User: How can an antibody grip a site that mixes an exposed polar loop with a helix bearing both charged and greasy side chains? The target is a DUF5675 domain-containing protein from Gammaproteobacteria.

Target: MFMSSKTFTLRRRYFEHGTFGELVDNSGNRLAVTVECPWLNNQPGKSCIPEGTYTLAPHNSPSKGICLAISGPSLGVTVNGPSLRTHCLIHVANKASELEGCIAPGERFGVVSNEWAVLNSRNTLDKVLAAVGLEATLVVRGQ

Starting Fv: VH: QVQLVQSGAEVKKPGASVKVSCKAFGYTFTNHVIHWVRQAPGQGLEWVGWIITIGGITNYAQKFQGRVTMTRDTSISTAYMELSRLRSDDTAVYYCARKDRYGGDFIIWGQGTMVTVSS VL: DIQMTQSPSSVSASVGDRVTIACRASESISSELNWYQQRPGKAPQLLIYAASLLASGVPSRFSGSGSGTDFTLTINSLQPEDFATYYCQQIKKYPLTFGGGTKLEIK

Predicted complex (target, then binder):
Amino acid sequence: MFMSSKTFTLRRRYFEHGTFGELVDNSGNRLAVTVECPWLNNQPGKSCIPEGTYTLAPHNSPSKGICLAISGPSLGVTVNGPSLRTHCLIHVANKASELEGCIAPGERFGVVSNEWAVLNSRNTLDKVLAAVGLEATLVVRGQ
Amino acid sequence: QVQLVQSGAEVKKPGASVKVSCKAFGYTFTNHVIHWVRQAPGQGLEWVGWIITIGGITNYAQKFQGRVTMTRDTSISTAYMELSRLRSDDTAVYYCARKDRYGGDFIIWGQGTMVTVSS
Amino acid sequence: DIQMTQSPSSVSASVGDRVTIACRASESISSELNWYQQRPGKAPQLLIYAASLLASGVPSRFSGSGSGTDFTLTINSLQPEDFATYYCQQIKKYPLTFGGGTKLEIK
């Protein structure tokens, strides 16, 4: 019996108005498209998180509900701190303006309230949660 | 349309247990989180904990650890809160409240269940 | 635990008055604060979320403001149905905690 080690890769591109990407599994299948804040020098509440390798685990945020928590202590990202970045999550949202450094998944890209967005985020997060299970590795890198 | 209906009032003696039910109507039960909040007579609100209905995962306020158990039966869309080793300061109205699983700020509350603990 | 301090504990006011209720957190909760209204004998009902946003169906005479540690709920032009108890709640971290409440009574 083999223990399954799950790895997902977020391949993102950086734009002034947001960071847009794809979440793929270890077989190369796309699970979601994504939106994040622009890169703003890792500024808390404003920037997407640094590139690198993280752990994903299920979480129930008081404000965001059921989500995935992102942890990479060597990258200064932990769930509750102490670290520069805290409460960095994959959660339901559509647009970069709704995010304070978190990642929103969707089925496809679109426009919401005159802003580039991801669509069908709720159903897509259901799919991503099922794929992650109890824990997974997340590799975040530029495209 | 969407509502939570709780079981009726209970009178208990110190040392006993109580189990309050909270039945959901008008939505997919497994898509949400049920919170429990209590309010002693003439007092404020106190959070007890939550249960994620799909997996049964719970989180309790430290004050209640070891005395509270939250469960659910998805086949009848019902959440339960059981509080054991009751004492007089557990006398309160116990509310269940629903929060969307993805953090929407729309909260549906049950009507409350009065639990009276007296000798 | 994040302690939430509400003031005043009670206030008497007349229909048409403007009422302001304060809520202070023991540490920063950014804007992760809700306000609830509880009428006598009823369950609490959400009024304000994210410190300043009106819940669905809440009249525009209610407003919320603040960020960090200091928050206010304002009721403009008080109506008879507004006589109730009001609670703030932080949703920044567990355990979720409430203010002690402010009872709004008719003068």
């Amino acid at each position: 019996m083999f223990m399954s080690s799950k790895t997902f890769t977020l391949r993102r591109r950086y734009f002034e108005h947001g960071t847009f990407g794809e979440l793929v599994d270890n077989s190369g299948n796309r699970l979601a498209v994504t939106v994040e804040c622009p890169w703003l020098n890792n500024q808390p509440g404003k920037s997407c998180i640094p590139e690198g390798t993280y752990t994903l685990a299920p979480h129930n945020s008081p404000s965001k509900g059921i989500c995935l928590a992102i942890s990479g202590p060597s990258l200064g990202v932990t769930v509750n701190g102490p670290s520069l970045r805290t409460h960095c999550l994959i959660h339901v949202a559509n647009k970069a303006s709704e995010l304070e450094g978190c990642i929103a998944p969707g089925e496809r890209f679109g426009v919401v309230s005159n802003e580039w967005a991801v669509l069908n985020s709720r159903n897509t997060l259901d799919k991503v949660l099922a794929a992650v299970g109890l824990e997974a590795t997340l590799v975040v890198r530029g495209q | 349309q969407v509502q939570l209906v709780q079981s009726g009032a209970e009178v208990k003696k110190p040392g006993a247990s109580v189990k309050v039910s909270c039945k959901a109507f008008g939505y997919t039960f497994t898509n949400h989180v049920i919170h429990w909040v209590r309010q002693a007579p003439g007092q404020g609100l106190e959070w007890v904990g939550w249960i994620i209905t799909i997996g049964g995962i719970t989180n309790y306020a430290q004050k209640f650890q070891g005395r509270v158990t939250m469960t659910r039966d998805t086949s009848i869309s019902t959440a339960y809160m059981e509080l054991s080793r009751l004492r007089s300061d557990d006398t309160a109205v116990y509310y269940c409240a629903r929060k969307d699983r993805y953090g929407g700020d729309f909260i549906i509350w049950g009507q409350g269940t009065m639990v009276t603990v007296s000798s | 635990d994040i302690q939430m301090t509400q003031s005043p504990s009670s206030v008497s006011a007349s229909v048409g008055d403007r009422v302001t209720i304060a809520c202070r957190a023991s540490e920063s909760i950014s804007s992760e604060l809700n306000w609830y209204q509880q009428r006598p004998g009823k369950a609490p009902q959400l009024l304000i979320y994210a410190a300043s946003l009106l819940a669905s169906g809440v009249p525009s005479r209610f407003s919320g403001s603040g960020s960090g540690t200091d928050f206010t709920l304002t009721i403009n032009s008080l109506q008879p149905e507004d006589f109730a108890t009001y609670y703030c709640q932080q949703i920044k971290k567990y355990p979720l905690t409430f203010g002690g409440g402010t009872k709004l009574e008719i003068k």

Advisor: It has to replace the hydrogen bonds that polar groups make with water while covering nonpolar surface. All structures and outcomes here are computed, and none is confirmed by experiment. H: and L: mark the antibody's heavy and light chains, each numbered sequentially, and unprefixed residues belong to the target. Each round starts from the best design so far, the reference.

User: Is asparagine in place of H:Tyr102 neutral for binding?

Advisor: No, it is predicted to be highly detrimental. This CDR-H3 tyrosine lies against Ile66, Val92 and the helix residues Arg122, Leu125 and Leu129, and hydrogen-bonds to Asp126. The variant has no reliable pose, probably because asparagine is too small and polar to fill that space.

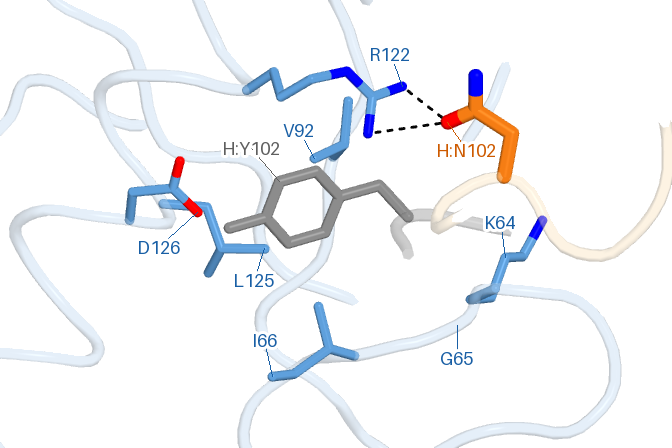
Asparagine (orange) in place of H:Tyr102 (gray), with target residues including Ile66, Val92 and Asp126 in blue. Throughout, dashed lines are the polar contacts of just the one model drawn; some don't hold up in repeat predictions, and the text doesn't count them.

User: With glutamine in place of H:Arg101, phenylalanine in place of L:Ile91 and alanine in place of L:Tyr94, is affinity gained or lost?

Advisor: Much of the predicted affinity is lost. In the reference, H:Arg101 pairs backbones with Ile66 and forms a salt bridge to Asp126, while in CDR-L3, L:Ile91 touches Ser63 and L:Tyr94 covers Pro62. The variant cannot be placed confidently, and no single mutation can be blamed.

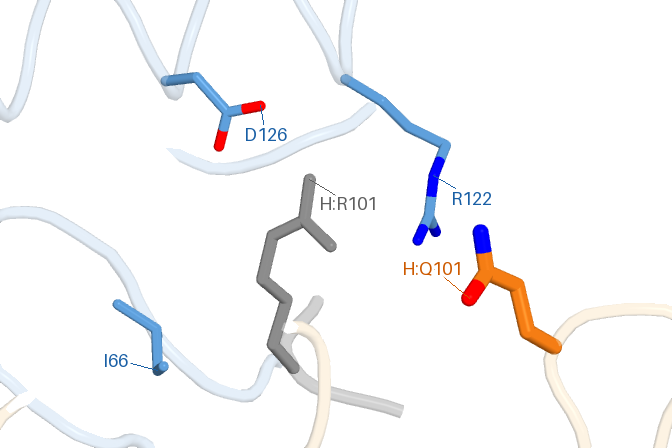
Glutamine in place of H:Arg101, overlaid on the reference pose beside Ile66, Arg122 and Asp126.

User: How does serine in place of H:Lys99, with leucine in place of H:Tyr102, rank?

Advisor: Far below the reference in predicted binding. The CDR-H3 lysine hydrogen-bonds to the Pro62 backbone, which serine may be too short to reach, and leucine lacks tyrosine's ring and hydroxyl. Without a trustworthy pose, either explanation is tentative.

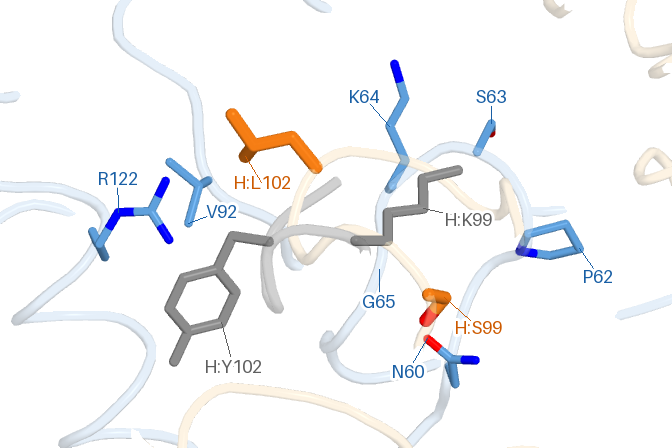
Leucine in place of H:Tyr102 and serine in place of H:Lys99, near Pro62, Val92 and Arg122.

User: Consider aspartate in place of L:Glu32. Does it raise, lower or preserve binding?

Advisor: It roughly preserves predicted binding, and the reference stays. The CDR-L1 glutamate hydrogen-bonds to Ser63, which the shorter aspartate only grazes, so that bond seems to contribute little.

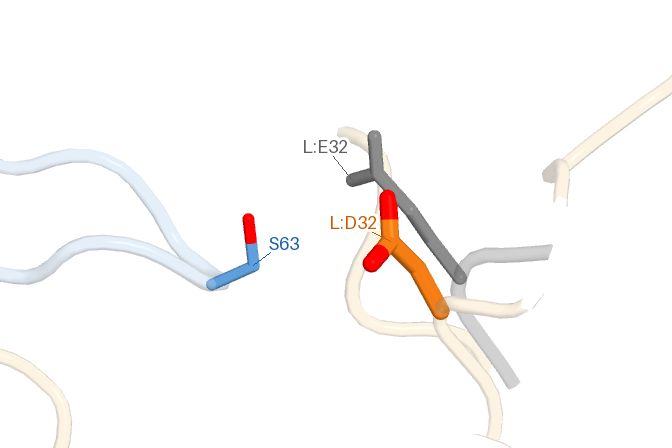
Aspartate in place of L:Glu32, beside Ser63.

User: Does binding go down with threonine in place of H:Trp50 and leucine in place of L:Ile91?

Advisor: Yes, modelled binding falls steeply. The CDR-H2 tryptophan rests on Asn60 and the isoleucine on Ser63, whereas the variant finds no convincing fit. Losing the broad ring is a plausible cause, but the two effects cannot be separated.

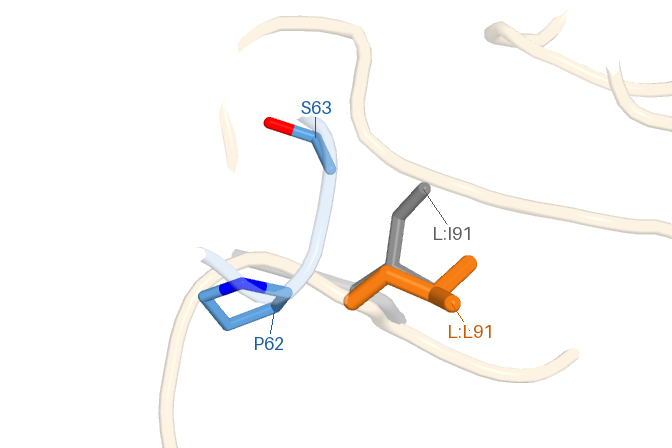
Leucine in place of L:Ile91, overlaid on the reference pose beside Pro62 and Ser63.

User: Does arginine in place of H:Asp100 improve affinity?

Advisor: No, predicted affinity drops. This CDR-H3 aspartate forms a salt bridge with Arg122. Reversing its charge probably introduces repulsion, although the new pose is too uncertain to show it.

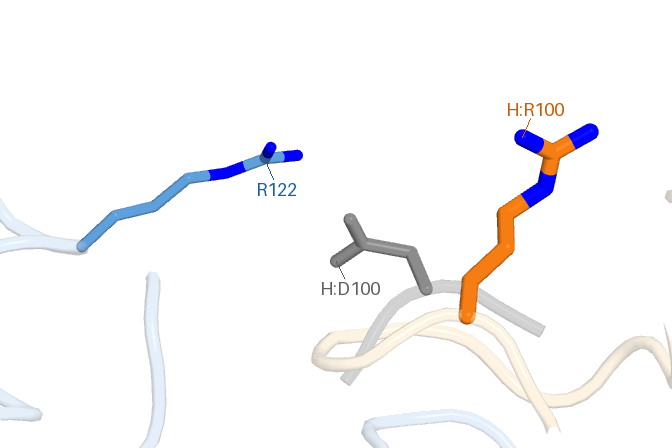
Arginine in place of H:Asp100, with Arg122.

User: Is glutamate in place of H:Tyr102 a neutral change?

Advisor: No, it is expected to harm binding severely. No dependable pose emerges. Glutamate would bring a negative charge to the ring's largely greasy seat beside Asp126. Together with asparagine and leucine, it suggests that this spot prefers a large aromatic side chain.

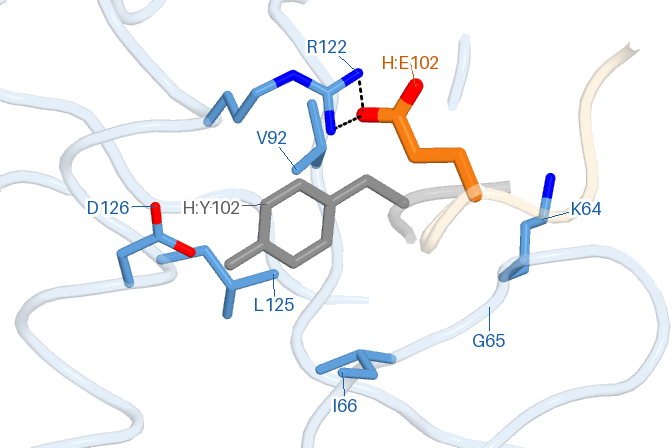
Glutamate in place of H:Tyr102, with Ile66, Val92, Leu125 and Asp126.

User: Does a variant with methionine in place of H:Ile52 and glutamate in place of L:Lys93 gain or lose affinity?

Advisor: It gains predicted affinity and becomes the reference. In CDR-H2, isoleucine touches Asn60 and Ile66, while methionine lies along His59 and Asn60. H:Val33 now meets Asn60, and H:Ile54 reaches Pro58 and Leu129. Either CDR-L3 residue only brushes Pro62. Flexible methionine may help the heavy chain settle against the strand, but neither mutation is tested alone.

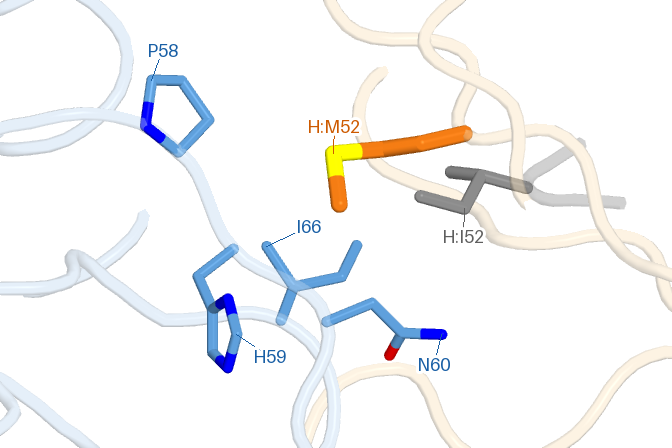
Methionine in place of H:Ile52, with Pro58, His59, Asn60 and Ile66.

User: Where does phenylalanine in place of H:Asn31 rank?

Advisor: Below the reference in computed binding. This CDR-H1 asparagine hydrogen-bonds to Asp126. Phenylalanine instead leans on Ile66 and Leu129, and H:Ile54 loses Leu129. The added greasy contact apparently fails to repay those losses.

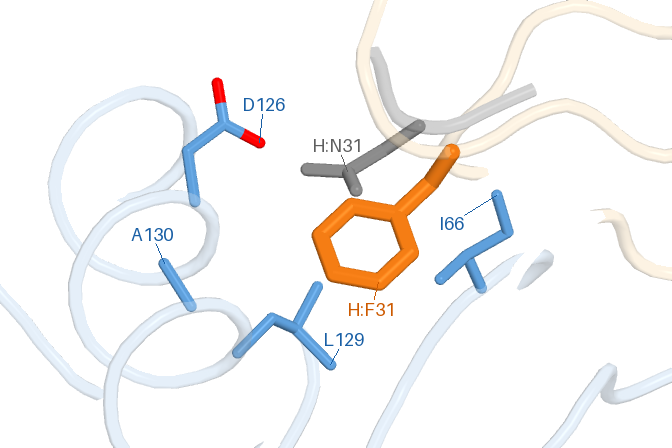
Phenylalanine in place of H:Asn31, with Ile66, Asp126 and Leu129.

User: Take tyrosine in place of H:Ile54. Is binding raised, lowered or preserved?

Advisor: Lowered, in the prediction. Isoleucine spans Pro58 and Leu129, but tyrosine keeps no stable contact. Despite a few new contacts elsewhere, the H:Asp100 salt bridge disappears and H:Tyr102 loses packing against Ile66 and Asp126. The larger ring may be shifting the whole interface.

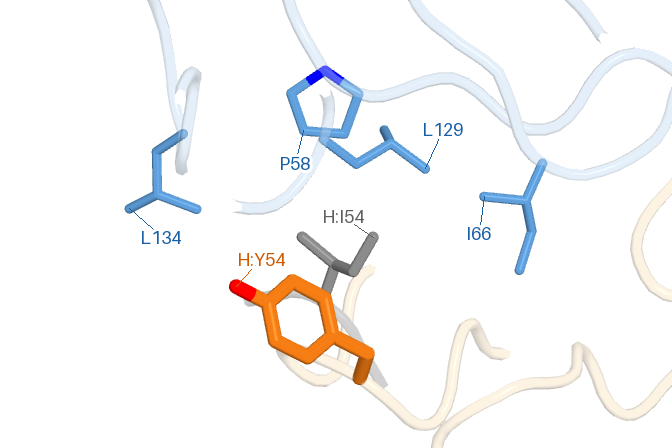
Tyrosine in place of H:Ile54, with Pro58, Ile66, Leu129 and Leu134.

User: With methionine in place of H:Gly55 and phenylalanine in place of L:Ile91, does binding go down?

Advisor: Yes, predicted binding goes down. The CDR-H2 glycine hardly reaches Leu134, whereas methionine contacts Pro58, Gly133 and Leu134. Phenylalanine keeps Ser63 and adds Pro62. However, H:Ile54 loses Pro58 and Leu129, and H:Tyr102 loses Ile66, so bulk at either position may displace existing packing.

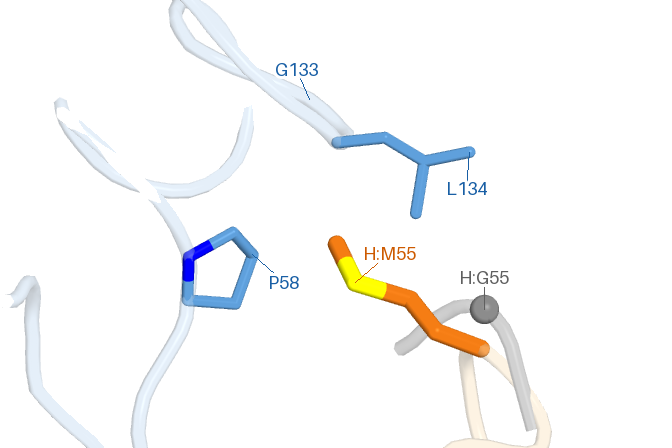
Methionine in place of H:Gly55, with Pro58, Gly133 and Leu134.

User: Does glutamine in place of H:Lys99 improve affinity?

Advisor: Yes, predicted affinity improves, making this the new reference. By this stage the lysine only skims Pro62, while glutamine hydrogen-bonds to Asn60. L:Glu32 gains packing against Ser63 and L:Ile91 a backbone hydrogen bond to it, though H:Ile54 loses Leu129. An amide that both donates and accepts hydrogen bonds probably suits this uncharged spot better.

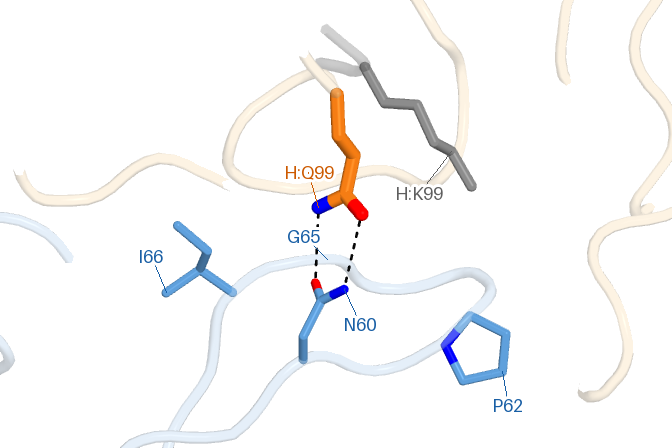
Glutamine in place of H:Lys99, with Asn60, Pro62, Gly65 and Ile66.

User: Are threonine in place of H:Val33, threonine in place of H:Gly55 and tryptophan in place of L:Tyr94 neutral together?

Advisor: No, they benefit predicted binding, and all three enter the reference. Tryptophan keeps tyrosine's Pro62 contact and bond to the Asn60 backbone, trading a second hydrogen bond for packing along Asn60 and Ser61. H:Thr55 reaches Pro58, and H:Thr33 retains valine's contact with Asn60 but not Ile66. H:Gln99 and H:Gly103 gain bonds to the backbones of Ser61 and Gly65, respectively.

Meanwhile, H:Ile54 and H:Ile57 leave Pro58, and the H:Asp100 salt bridge is lost. A closer fit around the loop may outweigh those losses, but the credit belongs to the combination.

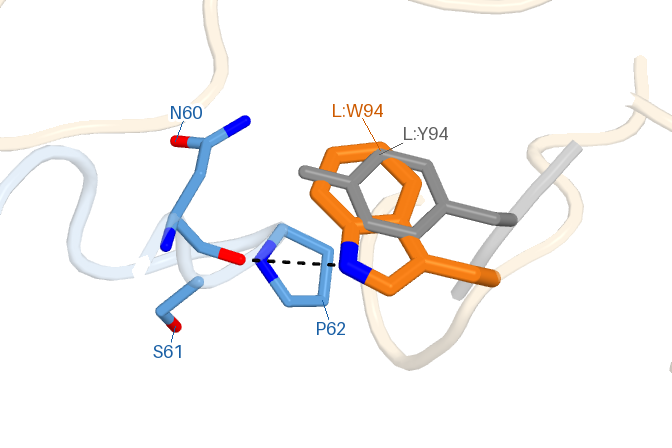
Tryptophan in place of L:Tyr94, with Asn60, Ser61 and Pro62.

User: How does histidine in place of H:Trp50, with methionine in place of L:Trp94, rank?

Advisor: Below the reference in modelled binding. Histidine still touches Asn60, and H:Thr33 gains a hydrogen bond there. Methionine, however, keeps only Pro62, giving up the backbone bond and the packing against Asn60 and Ser61. That may explain the decline, though histidine could contribute too.

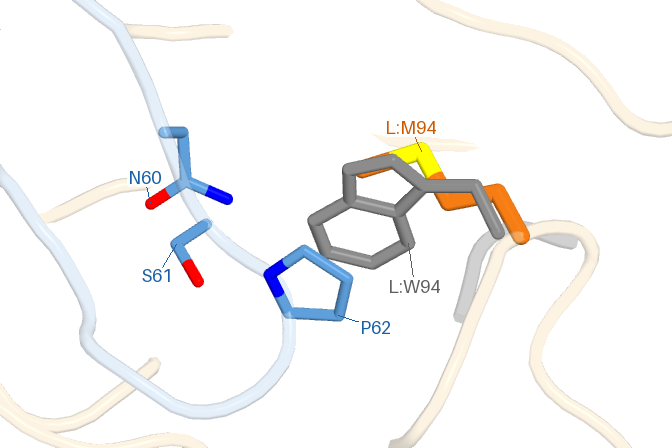
Methionine in place of L:Trp94, with Asn60, Ser61 and Pro62.

User: Which design is best overall, and what does this target want?

Advisor: The best carries H:Thr33, H:Met52, H:Thr55, H:Gln99, L:Glu93 and L:Trp94, and is predicted to bind far better than the start.

Final Fv: VH: QVQLVQSGAEVKKPGASVKVSCKAFGYTFTNHTIHWVRQAPGQGLEWVGWIMTITGITNYAQKFQGRVTMTRDTSISTAYMELSRLRSDDTAVYYCARQDRYGGDFIIWGQGTMVTVSS VL: DIQMTQSPSSVSASVGDRVTIACRASESISSELNWYQQRPGKAPQLLIYAASLLASGVPSRFSGSGSGTDFTLTINSLQPEDFATYYCQQIKEWPLTFGGGTKLEIK

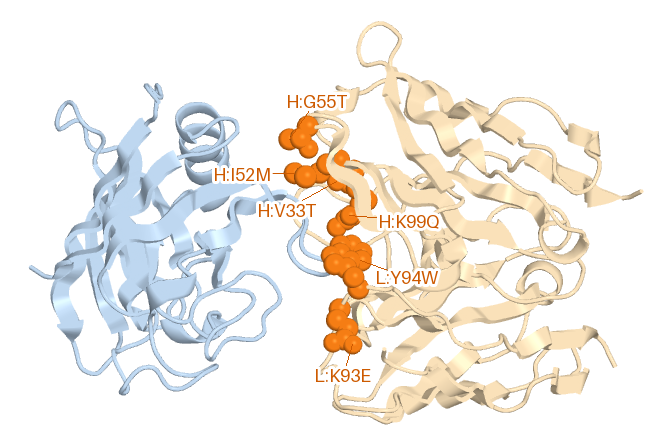
The final complex, with the target pale blue, the binder pale orange and side chains that differ from the start as orange spheres.

At the helix, the predictions favor aromatic H:Tyr102 against Val92, Arg122 and Leu125, with its hydroxyl and the positive H:Arg101 both engaging Asp126. From Asn60 to Pro62, they favor a neutral amide at H:Gln99, the only gain isolated to one mutation, along with broad rings at H:Trp50 and L:Trp94. Flexible H:Met52 and compact H:Thr55 cover the strand around Pro58, while L:Ile91, H:Gly103 and H:Arg101 pair backbones with Ser63, Gly65 and Ile66.

They disfavor nonaromatic replacements for H:Tyr102, a positive charge at H:Asp100, large rings at H:Asn31 or H:Ile54, and combinations that shrink the tryptophans. Extra bulk seems a poor trade when it displaces existing packing without improving the hydrogen bonding to the target's loop.